Mutational analysis of a minibinder against a SnoaL-like domain-containing protein

The target was a SnoaL-like domain-containing protein from Burkholderiales.

Target sequence: MTKLSSNAQLVSTIFDEVAKGNGVPFWEACHEDLVWRTIGDSSWSGEFVGKRVIIDEIFRPLGRVLIERATIPSQLIDGGDIIVLQAKGKNLTTDGQRYDNDYVFVIHFRDGKIARYEEYCDTELITRILPDRIAAKVMLKSRPT

Starting binder sequence: MPTISELVNGEADVDSPITEDQAFLIMLFLDDGGAAEADDAETEEDAKELAREFLRKRRAAQQ

Modelled complex:
Amino acid sequence: MTKLSSNAQLVSTIFDEVAKGNGVPFWEACHEDLVWRTIGDSSWSGEFVGKRVIIDEIFRPLGRVLIERATIPSQLIDGGDIIVLQAKGKNLTTDGQRYDNDYVFVIHFRDGKIARYEEYCDTELITRILPDRIAAKVMLKSRPT
Amino acid sequence: MPTISELVNGEADVDSPITEDQAFLIMLFLDDGGAAEADDAETEEDAKELAREFLRKRRAAQQ
């Protein structure tokens, strides 16, 4: 077995924590200018650039529509500066439906941090099960700042 | 201002100033259903207090 690159070792460590329900190491390993991409043409699909944008456009709506989240990694393929990770979602929507997607994450590193995170997945499952992302955003409360 | 890791790992005081985004992310990444609860809080300060209470409970359970 070939020795894993430092980036692959980091992904393995990060996703061991993600599997335990701790996403903090993942987020802190990302560059401020992170590009988040989900394939397809769903309302959840597209490229979102920057941590601020990703919080507002992906994470907050996602937190509205899912009440259980687990991402269980399996096979890791070490490309050095590009790491590929297969994983299975074990998620429950707020209206009680399973959202157990199959993922391939393509993770691009720059200077030891994640610069681009691409989610390849079953987009038919997204459109069938997940509420529309824009509708989920509308349900978020406005607060005075 | 501490990082989320410093707060989670007990390296910073749970009562440290935090942003509302940090509070949300703590609840999102560490608690099932917590993100929605944080977003439903009436004020930003209520959301921050939710995250602080979660961290207090988490630290107590780890001791």

None of these binders was made or assayed, and all structures and outcomes are computed predictions.

Step 1 introduced Ser5Lys, Leu25Ile, Asp32Ser and Asp39Glu into the binder, and the variant ranked far lower than the starting design. In helix 3, Asp39 had paired with target Arg60, whereas the longer glutamate paired with target Arg64. Binder Glu20 and Asp21 also lost their salt bridges to Arg60, and Ile25 lacked the leucine's packing against target Ile55 and Phe59. Leaving Arg60 without these partners was a plausible cost, although no mutation was isolated.

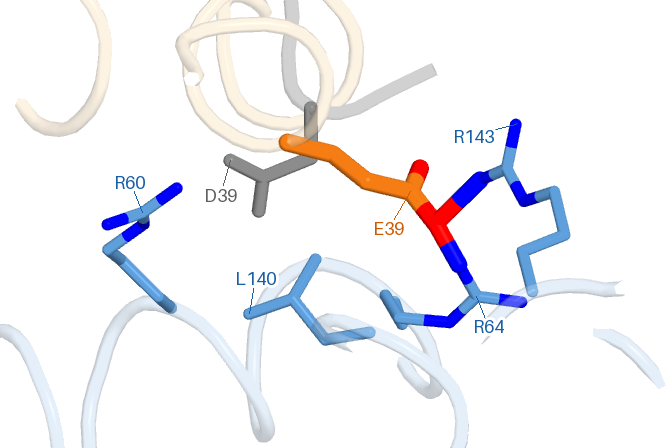
Asp39Glu near target Arg60, Arg64, Leu140 and Arg143, with the old side chain gray, the new one orange and target residues blue. In every panel, a dashed line is a polar contact in that particular model; only those that persist from model to model count as bonds in the text.

Step 2 combined Phe24Leu and Glu44Tyr, with a strongly negative predicted effect. Phe24, in binder helix 2, had rested against target Ile55, Phe59 and Arg60, while binder Glu44 only grazed target Arg143. The variant could not be placed reliably on the target, and loss of the well-packed ring seemed the likelier cause.

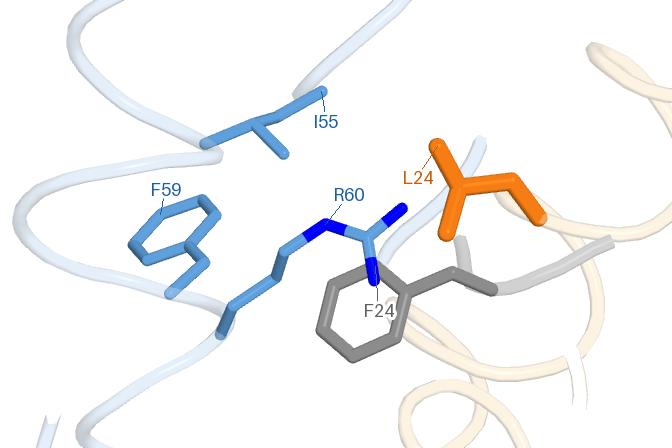
Phe24Leu with target Ile55, Phe59 and Arg60.

With Phe29Met and Gly33Gln, step 3 came out far behind in the prediction. Binder Phe29 had covered target Gly23, Val24, Trp27 and Phe59, and binder Gly33 had shared a backbone hydrogen bond with target Ile67. No dependable binding mode emerged. Either removing the aromatic ring or crowding the close backbone approach could have been responsible.

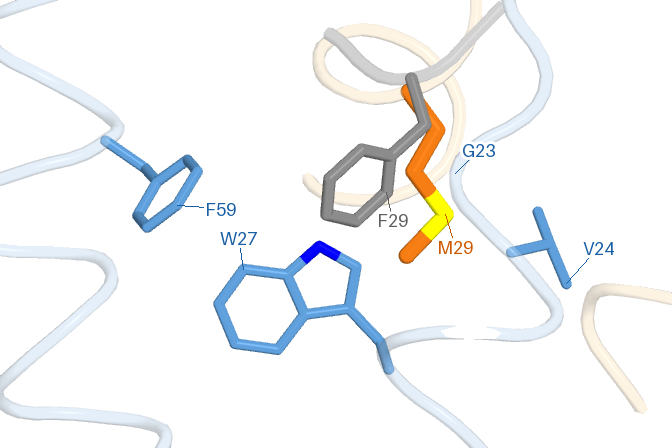
Phe29Met with target Gly23, Val24, Trp27 and Phe59.

Step 4, Leu28Arg alone, ranked far lower. This helix 2 leucine had lain against target Phe59 and formed a hydrogen bond through its backbone to target Arg69. The variant's position was uncertain, but a positive charge probably suited neither the hydrophobic surface nor the nearby target arginine.

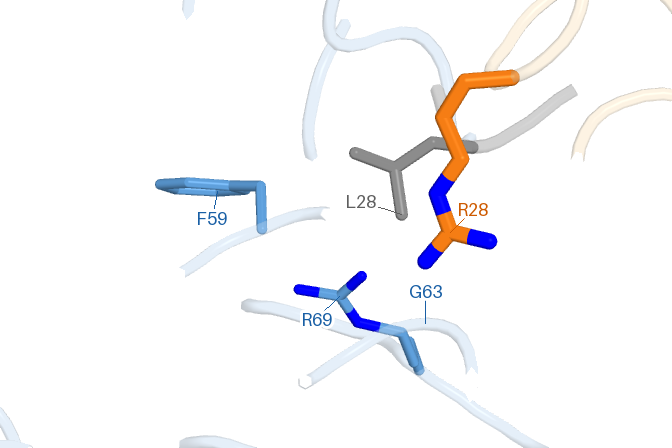
Leu28Arg with target Phe59, Gly63 and Arg69.

For Glu20Arg and Glu42Ala in step 5, the predicted effect was strongly negative. Glu20, in binder helix 2, had formed salt bridges with target Arg60 and Arg143, whereas the loop residue Glu42 was peripheral. Neither replacement held a stable contact, and binder Leu25 came away from target Trp27 and Phe59. Charge reversal beside two arginines was the likely problem.

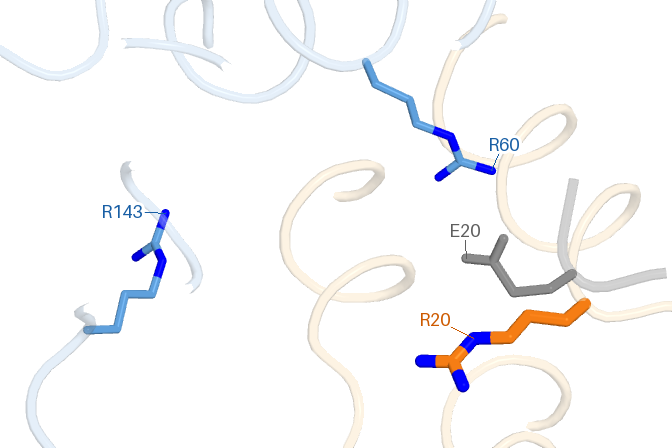
Glu20Arg with target Arg60 and Arg143.

Step 6 made Glu20Ala by itself and came out far behind. Alanine could form neither salt bridge and only brushed target Arg52. The binder shifted, separating its Asp21 from target Arg60 and its Phe24 and Leu25 from target Phe59. Removing the acid was thus enough, suggesting that Glu20 held helix 2 in register.

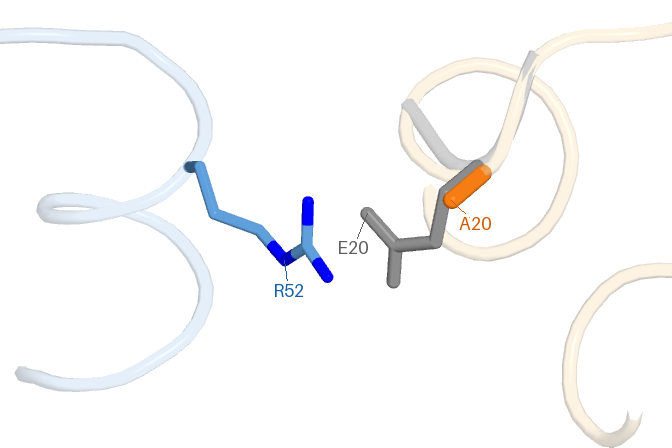
Glu20Ala with target Arg52, the old binder superimposed on the new pose.

Phe24Gly, in step 7, ranked far lower. It removed the ring that had met target Ile55, Phe59 and Arg60, and left no reliably modelled complex. Lost packing probably contributed, as may glycine's tendency to destabilize a helix.

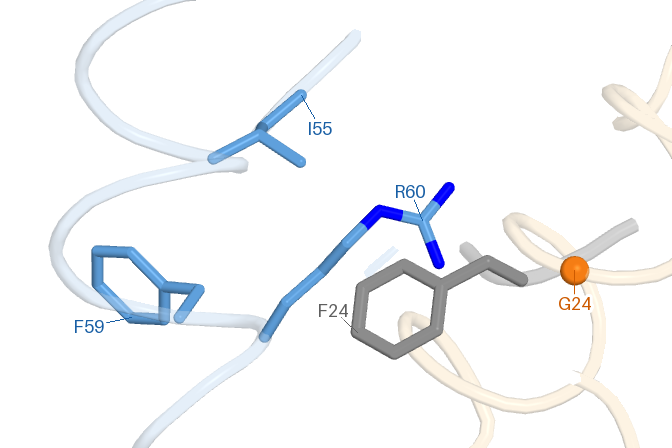
Phe24Gly with target Ile55, Phe59 and Arg60.

Step 8 introduced Leu28Phe, which came out ahead in the prediction. Phenylalanine kept the contact with target Phe59 and the backbone hydrogen bond to target Arg69, and added packing against target Leu62, Gly63 and Arg69. Binder Ala35 drew back from Gly63. A broad, uncharged ring apparently filled this site better than leucine or arginine. This variant replaced the starting design as the parent sequence.

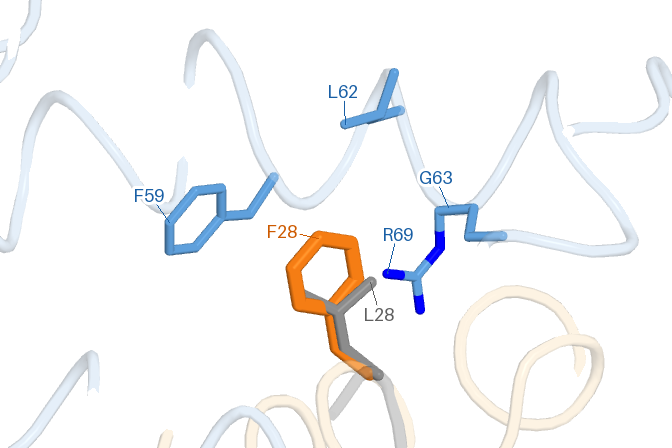
Leu28Phe with target Phe59, Leu62, Gly63 and Arg69.

In step 9, Ala35Ile with Glu44Gln ranked lower than the parent sequence. The larger isoleucine still only skimmed target Gly63, and glutamine lost a marginal contact with target Arg143. These small changes explained little, although binder Asp32 also lost its contacts with target Glu68 and Arg69.

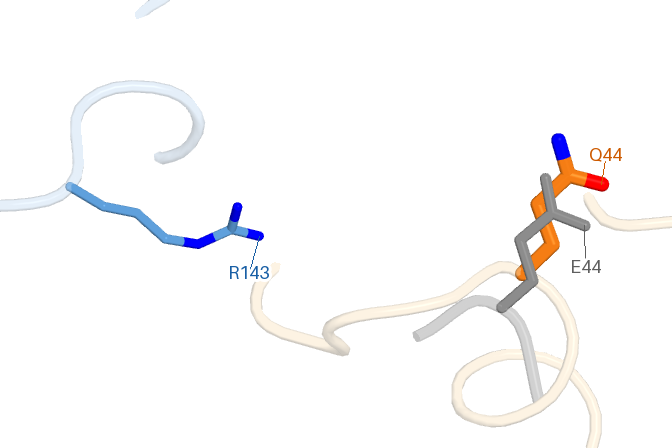
Glu44Gln with target Arg143.

Step 10 paired Leu30Met with Ala41Glu, and the predicted effect was negative. Methionine met target Asn22 and Val24 as leucine had, but Glu41 lost the binder loop's backbone hydrogen bond to target Arg143. Target Arg64 also switched its salt bridge from binder Asp40 to Asp39. The cost may therefore have arisen around the loop.

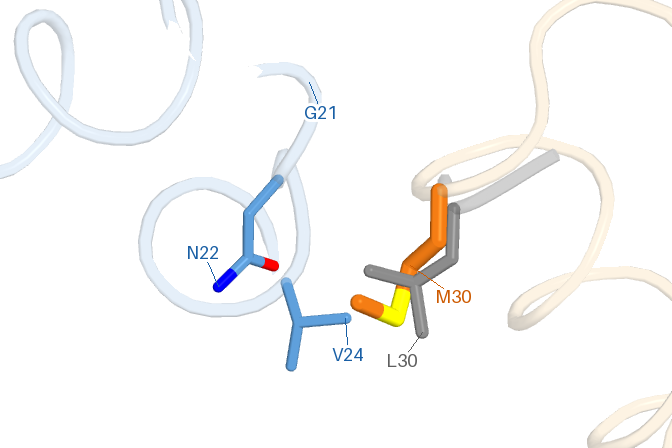
Leu30Met with target Gly21, Asn22 and Val24.

Phe24His came out behind in step 11. Histidine stayed against target Arg60 but no longer reached Ile55 or Phe59. The smaller, more polar ring seemed only a partial substitute on this hydrophobic part of the target.

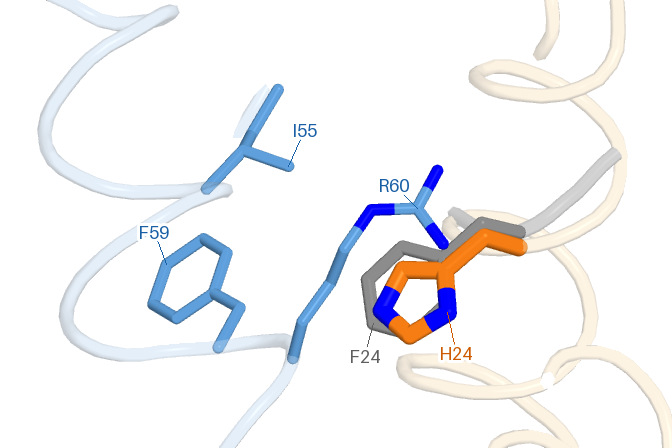
Phe24His with target Ile55, Phe59 and Arg60.

Step 12 combined Ile4Leu and Ala38Val, with a positive predicted effect. In helix 1, Leu4 gave up packing against target Val24 but kept the backbone hydrogen bond to target Glu28, to which binder Ser5 gained a hydrogen bond. Val38 preserved the backbone hydrogen bond to target Arg143. A better fit of helix 1 against Glu28 was a possible explanation. Both mutations were carried forward.

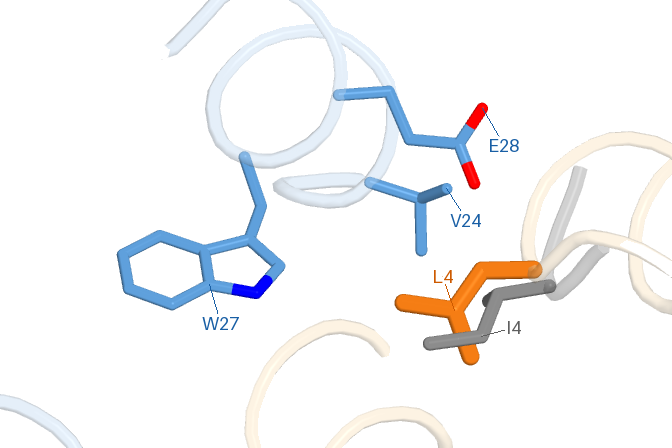
Ile4Leu with target Val24, Trp27 and Glu28.

Step 13 introduced Met27Leu, Asp32Pro, Gly34Ser and Lys57Arg, and ranked higher. In helix 3, Asp32 had touched target Glu68 and hydrogen-bonded through its backbone to target Arg69, whereas proline packed against Arg69. The other new residues had no persistent target contacts. Binder Gly33 regained its backbone bond to target Ile67, and binder Ala36 reached target Arg64. Binder Phe29 took over from Leu30 against target Val24 but lost its backbone bond to target Gly23. Proline may have stiffened this segment while removing an acid beside Glu68, but its contribution was not isolated. All four mutations entered the parent sequence.

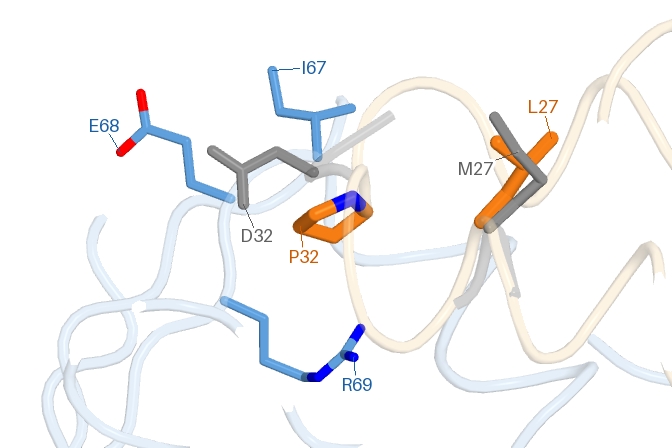
Asp32Pro and Met27Leu with target Ile67, Glu68 and Arg69.

The reversion Val38Ala, in step 14, ranked about level with the parent sequence. Alanine lost the backbone hydrogen bond to target Arg143 at no evident cost. This hinted that Ile4Leu had mattered more in step 12, although the surrounding sequence had since changed. Val38 was retained.

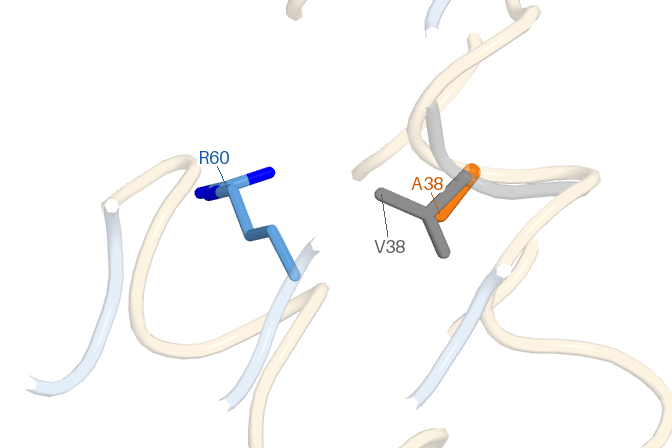
Val38Ala with target Arg60.

Leu4Arg and Phe29Ala put step 15 far behind in the prediction. Binder Leu4 had contributed a backbone hydrogen bond to target Glu28, while Phe29 had spanned target Gly23, Val24, Trp27 and Phe59. The variant had no well-defined placement. Loss of the ring would agree with step 3, although the added arginine could also have interfered.

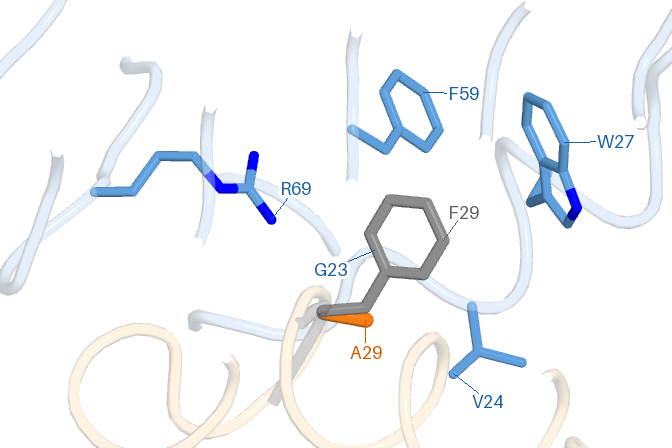
Phe29Ala with target Gly23, Val24, Trp27, Phe59 and Arg69.

Step 16 comprised Glu20Tyr, Phe24Leu, Ala36Val and Asp39Thr, and its predicted effect was strongly negative. Tyr20 offered a hydrogen bond to target Arg60 in place of the glutamate's salt bridges, and Thr39 retained only the packing against target Leu140. The binder moved, Leu24 missed target Phe59, and position 36 exchanged target Arg64 for Lys141. Binder Asp21 also parted from Arg60, so that this arginine again lost its acidic partners, probably a major part of the penalty.

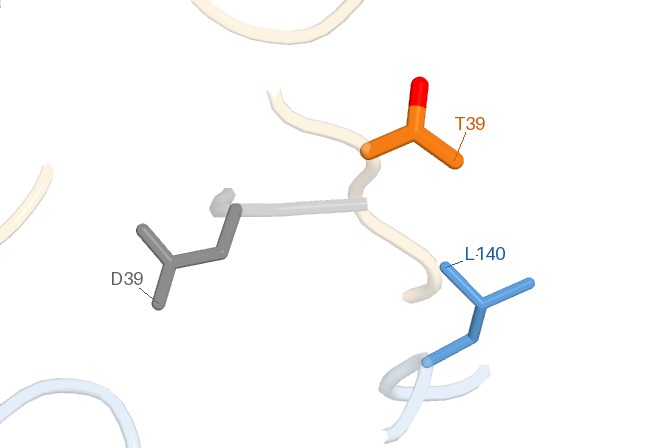
Asp39Thr with target Leu140, the old binder superimposed on the new pose.

In step 17, Leu25Ile and Gly33Leu ranked lower. Isoleucine preserved the contacts with target Trp27, Ile55 and Phe59. Leu33 leaned against target Ile67 but lost glycine's backbone hydrogen bond to it, and binder Phe29 left target Val24. Side-chain packing at position 33 may have been a poor exchange for close backbone pairing.

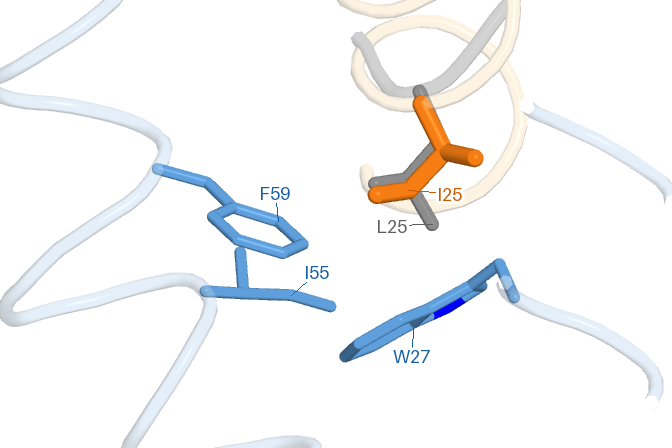
Leu25Ile with target Trp27, Ile55 and Phe59.

Step 18, Leu4Tyr with Asp39Pro, came out behind. Tyrosine added packing against target Trp27 and Glu28, and proline met target Arg64 and Leu140 but could not keep the salt bridge to target Arg60. That loss, or distortion of helix 3 by proline, plausibly outweighed the new contacts.

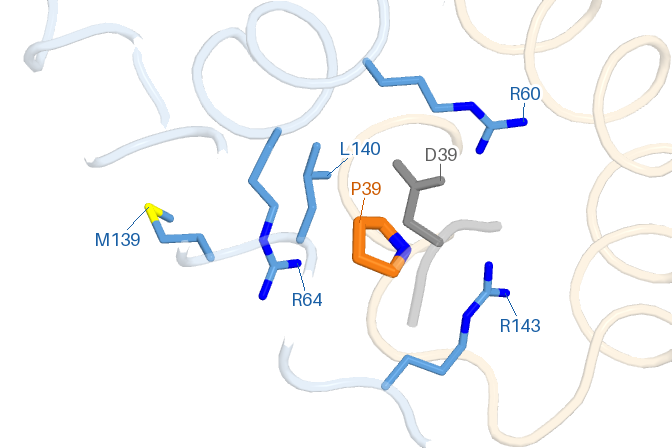
Asp39Pro with target Arg60, Arg64, Met139, Leu140 and Arg143.

The best design was the parent sequence established in step 13, carrying Ile4Leu, Met27Leu, Leu28Phe, Asp32Pro, Gly34Ser, Ala38Val and Lys57Arg. It ranked far higher than the starting design, and its interface was predicted with confidence.

Final binder sequence: MPTLSELVNGEADVDSPITEDQAFLILFFLDPGSAAEVDDAETEEDAKELAREFLRRRRAAQQ

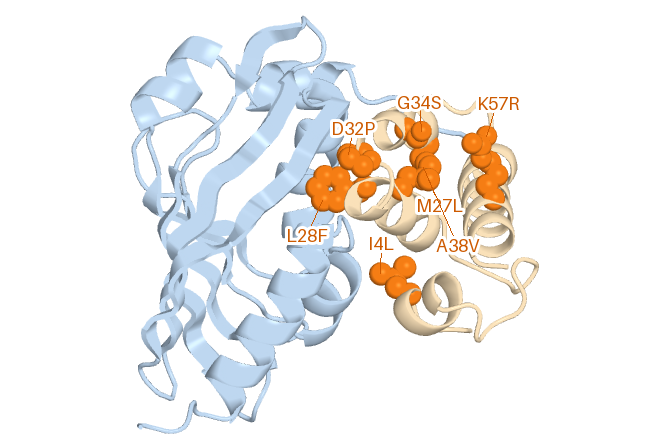
The final complex, with the target pale blue, the binder pale orange and side chains that differ from the start as orange spheres.

Overall, the predictions favored a hydrophobic face on binder helix 2, set against target Val24, Trp27, Ile55, Phe59 and Leu62. Single mutations supported phenylalanine at binder positions 24 and 28, while the case for Phe29 and an aliphatic residue at 25 rested on contacts and combined mutations. Beside this face, the predictions favored acids at binder positions 20, 21 and 39, surrounding target Arg60 and reaching Arg52 and Arg143, with the most direct evidence for Glu20. At the margins they favored binder Leu4, Pro32 and Gly33, though none was examined alone, and accepted either alanine or valine at 38. They disfavored smaller or more polar replacements for Phe24 and Phe29, positive charge at 20 or 28, bulk at 33, and changes that stripped target Arg60 of its acidic partners.